The binder covered a surface of 2-amino-3-carboxymuconate-6-semialdehyde decarboxylase from Bacillaceae made up of an exposed strand edge, its flanking loops and a largely hydrophobic helical face. No experimental measurements were used; all structures and binding effects were computational predictions.

Target: MERAVKDLRLRGIQIGSNVNGLNLDDISLYPFFEAAAEMNVPLFVHPWATLGRERLERFNTMYTVGMPSETALAAGSIIMSGMLEKLPNLKVCFAHGGGALPYILPRMDQGWEVWPDTRNIEKVPSYYAKKLYYDSLVYDPNNLRFMIEQFGARQIIAGSDYPFLLREKPVGKVIDNLNDISEEDAVLMLGQNALDFLEINELVKTN

Starting 80-residue minibinder: SLILVFTDENGNVTLAVFAYKDDDGNPRVKLFFRDGGRVKSVDVAADQLEEALKKRSGFSDKKEKKLVLKLVKLFLKVLS

Co-folded model of the target and the binder:
Amino acid sequence: MERAVKDLRLRGIQIGSNVNGLNLDDISLYPFFEAAAEMNVPLFVHPWATLGRERLERFNTMYTVGMPSETALAAGSIIMSGMLEKLPNLKVCFAHGGGALPYILPRMDQGWEVWPDTRNIEKVPSYYAKKLYYDSLVYDPNNLRFMIEQFGARQIIAGSDYPFLLREKPVGKVIDNLNDISEEDAVLMLGQNALDFLEINELVKTN
Amino acid sequence: SLILVFTDENGNVTLAVFAYKDDDGNPRVKLFFRDGGRVKSVDVAADQLEEALKKRSGFSDKKEKKLVLKLVKLFLKVLS
Repeated sequence: MERAVKDLRLRGIQIGSNVNGLNLDDISLYPFFEAAAEMNVPLFVHPWATLGRERLERFNTMYTVGMPSETALAAGSIIMSGMLEKLPNLKVCFAHGGGALPYILPRMDQGWEVWPDTRNIEKVPSYYAKKLYYDSLVYDPNNLRFMIEQFGARQIIAGSDYPFLLREKPVGKVIDNLNDISEEDAVLMLGQNALDFLEINELVKTN
Repeated sequence: SLILVFTDENGNVTLAVFAYKDDDGNPRVKLFFRDGGRVKSVDVAADQLEEALKKRSGFSDKKEKKLVLKLVKLFLKVLS
């Protein structure tokens, strides 16, 4: 009675911000990322099992403070480990606009400049951050404007945090409210960037 | 946990594979799929993933099927 779907294509992988408490740069996970890069399959990182959970129980701060902080740790781990140097074709998108990452990048850049132990990567952390993708779920147009300045509109994908009640309604609302970007950038962020990220080349050739 | 998302040739999501460890530490896989317009699921031991996929999917590329199985295996190895 079940029907097999023919011509299945793996289009995306969702993974948590850590696996069994290990940050994503842990050497035991490298073969996983290497395989995903080889297949050219994009990964979406969503915060999970946040650091400091026992201190986040009140006021739903797990969702508003913990998760963006955990996302920044996940992205920072990938950047600072040099994974993007070893796997330049790896495509990773981070939930919630990268969480706290856009705000803390200048601090990471300064650390890279002054601490020799961080020079394991050839370029400043912000350079690698511009190679990653970020969803648009940041709510405030000023935050989105800041992300566009930091990463470029092509690295921003319209999205919603659909298992959680904080999702943006309607999807892409903050993009629609940003009145000083070009129509081209808005179209990219509302749709085309997601298609490029998933490598869905075209939806229509007529008929 | 790990979620793999599959589409048909038109871009419609038709299968999701969820890899996790149960409360006893055993590696499991849960497949979500459409059957007659409804979303159904089946949960199996991780070592039964290939057989469960054969019943519910047809990969057009043997390489893609092997990579999917490899991704799940690598993830569950770290999770355990």

The binder's first strand paired with the target strand running from R9 to G16, and its second helix lay across target V19, F32 and M39. Each step changed the working design, the best found up to that point. Residues belong to the binder unless assigned to the target.

## Step 1

The changes were I3->L/E64->M/L71->A. I3 had paired with target Q14, E64 had formed a salt bridge with target R9, and L71 had rested on target F32, A35 and A36. With these introduced, predicted affinity fell. No reliable pose emerged, but losing both a charge pair and hydrophobic bulk may have contributed.

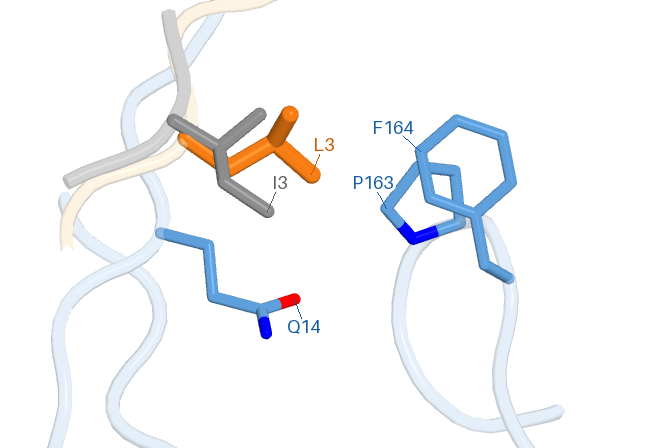
I3->L near target Q14, P163 and F164, with the old side chain gray, the new one orange and target residues blue. Only one of the repeated predictions is pictured each time, with dashes for its possible hydrogen bonds; the description keeps to bonds found in a majority of the models.

## Step 2

I3->E/E64->D altered the same contacts with target Q14 and R9. For predicted binding, the pair was detrimental. The binder could not be placed with confidence. Aspartate preserved the charge at 64, whereas glutamate put a charge on the pairing strand, making it the likelier liability.

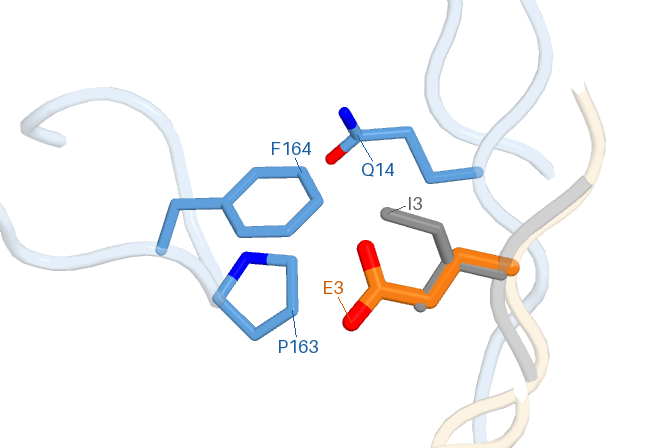
I3->E near target Q14, P163 and F164.

## Step 3

E64->R/F75->M replaced the partner of target R9 and a ring packed against target I15, V19 and F32. Relative to the working design, the variant was predicted to bind far worse. Its pose was uncertain. Arginine could have repelled target R9, and methionine lacked the ring's broad face.

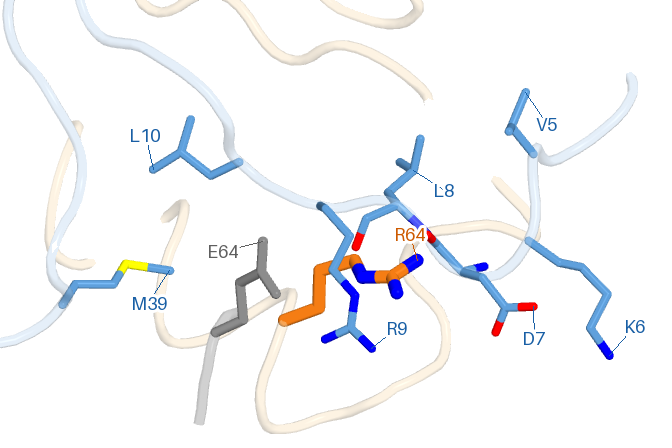
E64->R laid onto the earlier pose, near target R9, L10 and M39.

## Step 4

In L2->Q/L79->S, the original leucines had contacted target F32 and V19, respectively. Modelled affinity dropped sharply, and no dependable pose was found. Both changes put polar groups beside nonpolar target residues, a plausible cause.

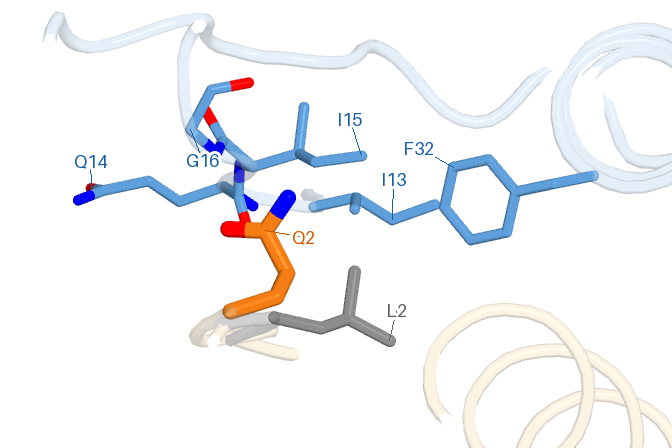
L2->Q laid onto the earlier pose, near target I13, I15 and F32.

## Step 5

The next changes were T7->V/N12->D. T7 had paired with the backbone of target R9 and both hydrogen-bonded to and packed against target R11; N12 had no steady contact. The pair was computed to be beneficial and was carried forward. V7 kept the pairing and packing without the bond to target R11, while D12 stayed off the interface. Valine's preference for strands may have helped, although the contacts did not explain the gain.

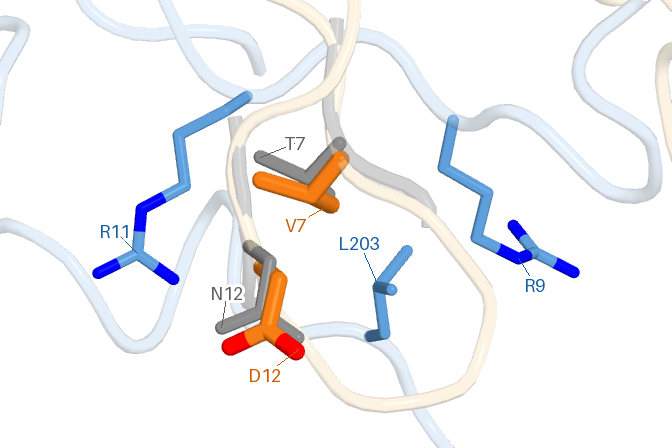
T7->V/N12->D with target R9, R11 and L203.

## Step 6

R56->A/F75->T removed a glancing contact with target V5 and the ring lying on target I15, V19 and F32. The variant was expected to bind far worse than the working design. No pose was well defined. Threonine was probably too small and polar to cover that patch.

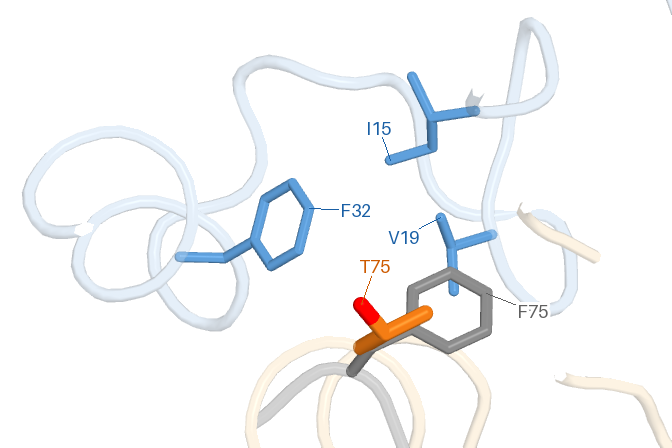
F75->T laid onto the earlier pose, near target I15, V19 and F32.

## Step 7

V78->I/L79->F enlarged two neighbours: V78 had sat against target V19, S28 and L29, and the L79 backbone had bonded to target N20. Predicted affinity fell steeply, leaving no trustworthy pose. The helix end may have lacked room for the added bulk.

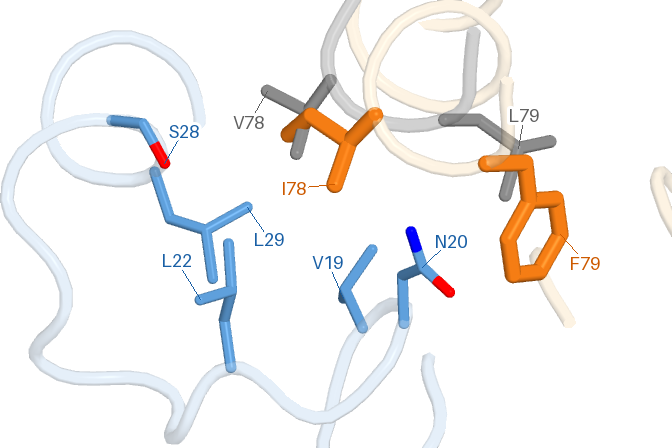
V78->I/L79->F near target V19, N20, S28 and L29.

## Step 8

D8->N/D35->K changed two peripheral aspartates, which had grazed target K6 to L8 and target E2, respectively. The modelled effect on binding was unfavourable. N8 only brushed the target, K35 made no steady contact, and the binder shifted, losing L15 and S57 packing on target L8 and the E64 bond to target L10. Removing negative charge near target K6 was one possible cause.

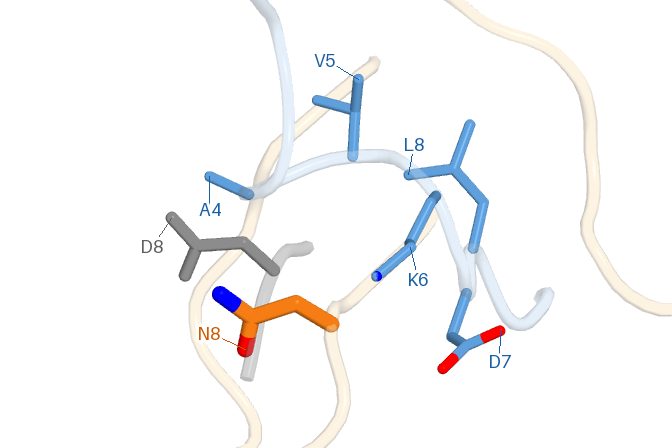
D8->N near target K6, D7 and L8.

## Step 9

In L67->V/L79->M, L67 had packed against target E38 and M39, and L79 had made its backbone bond to target N20. Binding was predicted to be weaker than in the working design. M79 kept that bond and reached target V19, but V67 touched only target M39. L71 lost target A35 and A36, and F75 lost target F32, suggesting a less snug helix.

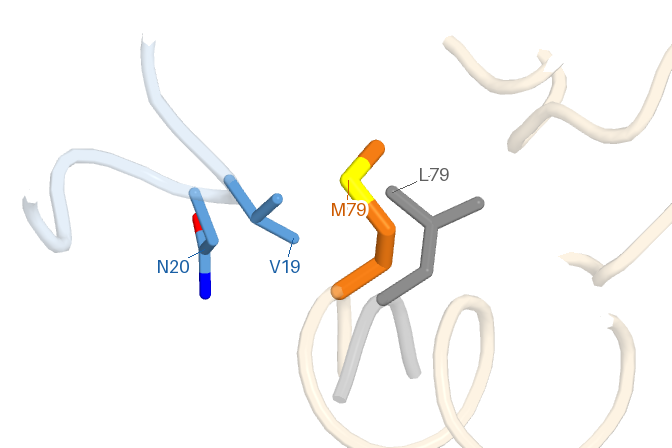
L79->M near target V19 and N20.

## Step 10

F6->W/S80->V replaced a ring nestled against target L8, R9 and L10 and a terminal residue that skimmed target N20. Computed affinity declined greatly. Without a credible pose the cause was unclear, though the larger indole may have crowded the paired strands.

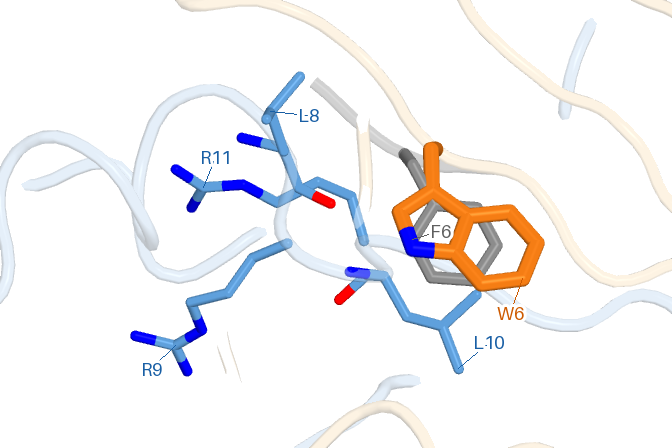
F6->W near target L8, R9, L10 and R11.

## Step 11

S1->H/I3->W altered the start of the first strand, where S1 had lightly touched target Q14 to G16 and I3 had paired with target Q14. The changes were predicted to harm binding. H1 bonded to the backbone of target G16 and packed on target W48, and W3 retained target Q14. However, S57, V68 and L71 lost contact with target L8, L10 and M39, respectively, which apparently outweighed the local gains.

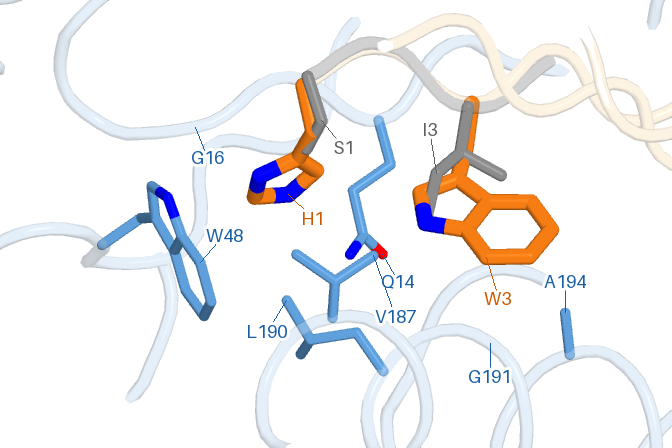
S1->H/I3->W near target Q14, G16 and W48, with the old binder laid onto the new pose.

## Step 12

L4->N/V68->F changed two residues that had converged on target L10, with L4 also touching target I13. Compared with the working design, predicted binding was much poorer. The pose was unresolved. A polar amide in this hydrophobic cluster, or crowding by the new ring, could have been responsible.

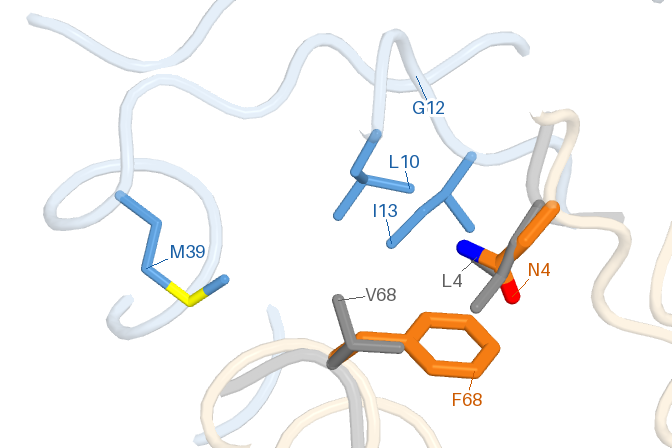
L4->N/V68->F near target L10, I13 and M39.

## Step 13

The changes were E9->Y/S57->L/L67->M. E9 had lain near the like-charged target D7, S57 against target L8, and L67 against target E38 and M39. Modelled affinity fell markedly. In a shifted pose, Y9 packed on target R11 and I200 and M67 on target L10, M39 and V41, but L57 made no steady contact and G58 lost its backbone bond to target L8. The new packing evidently did not compensate, though no single cause was isolated.

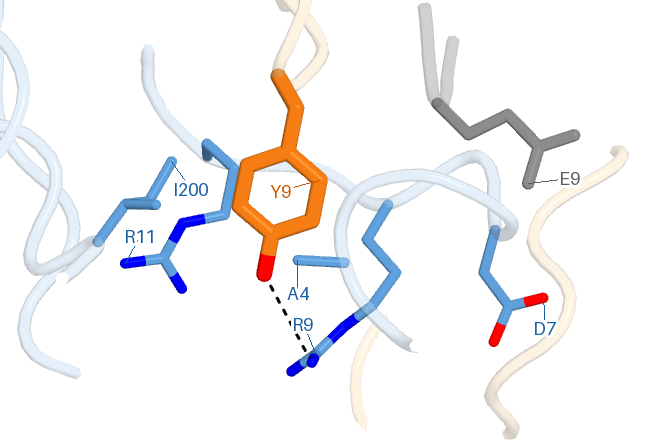
E9->Y near target D7, R11 and I200, with the old binder laid onto the new pose.

## Step 14

D8->F/L67->Y placed rings where D8 had grazed target K6 to L8 and L67 had met target E38 and M39. The combination was computed to be detrimental. F8 packed on target L8, while Y67 added target A35 and a hydrogen bond to target E38. The binder moved, and L71 lost target A36 and M39 while F75 lost target F32. The tyrosine may have propped the helix away.

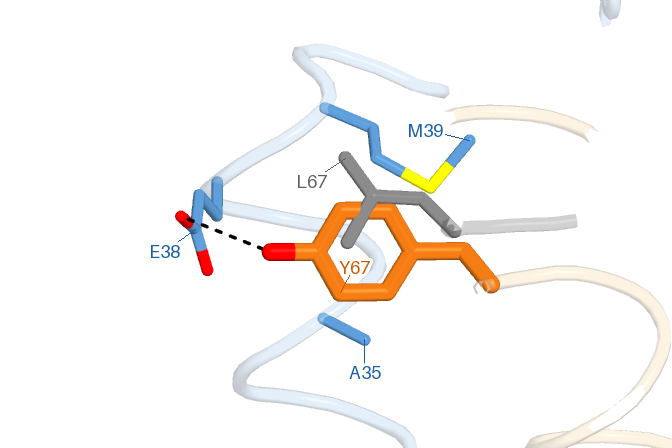
L67->Y near target A35, E38 and M39.

## Step 15

In V5->I/L67->I, V5 had paired with the backbone of target R11 and G12, and L67 had contacted target E38 and M39. The variant was predicted to bind better and became the working design. I5 kept the pairing and added packing on target R11, while I67 lay on target M39 and V41. The pose shifted, bringing L2 to target I13 and K70 to target A35 but releasing S57 and G58 from target L8 and V68 from target L10. Isoleucine may have fitted better at either site.

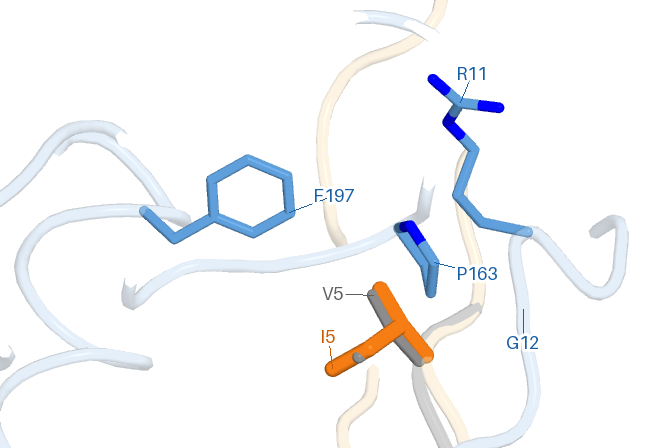
V5->I near target R11, G12 and P163, with the old binder laid onto the new pose.

## Step 16

A46->H/F75->Y changed a loop residue with no steady contact and the ring on target I15, V19 and F32. Predicted affinity rose, and both changes were kept. H46 remained off the interface and Y75 held the same three contacts, consistent with a preference for a ring there. L2 left target I13, and E9 no longer sat near target D7. Reduced repulsion may have helped, but the contacts offered no clear explanation.

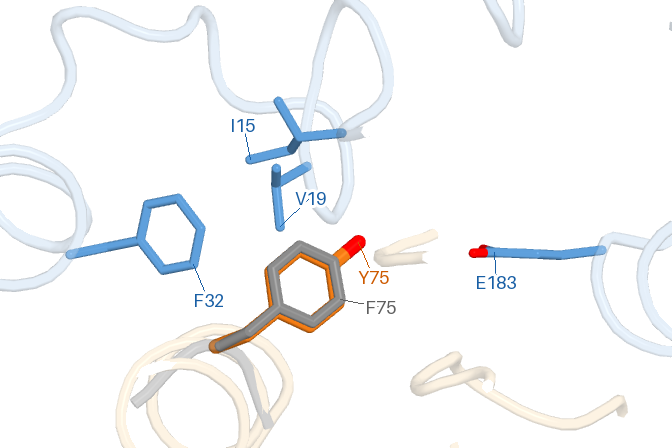
F75->Y near target I15, V19 and F32.

## Step 17

The changes were L4->M/D61->H/E64->D. L4 had packed on target L10 and I13, D61 had no steady contact, and E64 now lay against target R9 and L10, bonding to the latter's backbone. The set was predicted to benefit binding and was adopted. As the pose shifted, M4 retained only target I13, and I5 and V7 lost packing on target R11 and R9, respectively. H61 bonded to target D7 and packed on target D7 and R9, while D64 formed a salt bridge with target R9 and kept the backbone bond. These polar contacts plausibly drove the gain. E64->D had also appeared in step 2, so its value may have depended on the accompanying changes.

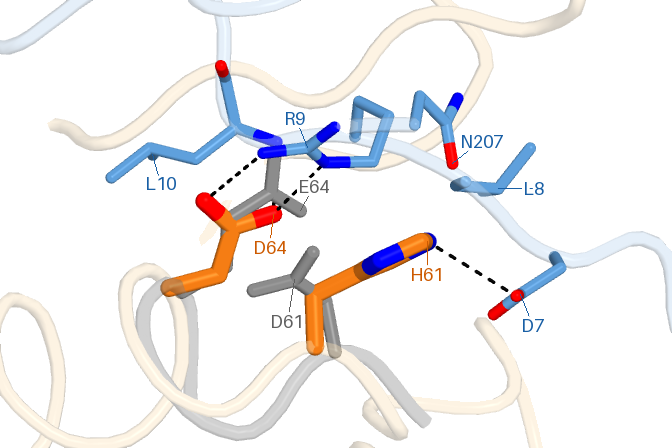
D61->H/E64->D near target D7, R9 and L10.

## Final design and target preferences

The best design combined steps 5, 15, 16 and 17. It had a confidently modelled interface and was predicted to bind far better than the start.

Final sequence: SLIMIFVDENGDVTLAVFAYKDDDGNPRVKLFFRDGGRVKSVDVAHDQLEEALKKRSGFSHKKDKKIVLKLVKLYLKVLS

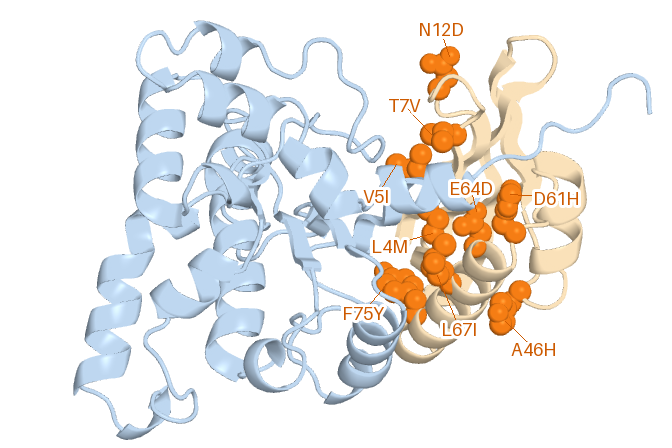
The final complex, with the target pale blue, the binder pale orange and side chains differing from the start as orange spheres.

Because changes were always made together, individual preferences remained inferences. The predictions favored a hydrophobic first strand, with I3, I5 and V7 pairing along target Q14 to R9, L2 on target F32, methionine or leucine at 4 on target I13, and F6 against target L8 to L10. Near target D7 and R9, they favored a hydrogen-bonding histidine at 61 and an acidic residue at 64.

On the second helix, they favored close-fitting aliphatic side chains: I67 on target M39 and V41, V68 on target L10, L71 and L74 around target F32, and V78 by target V19 and L29. Position 75 was best served by an aromatic ring over target I15, V19 and F32.

The predictions disfavored variants with polar residues at 2, 3, 4 or 79, added bulk at 3, 6, 57, 68 or 78, or no acid at 8 or 64. New local contacts were not enough when the second helix lost its packing on target F32, A35, A36 or M39.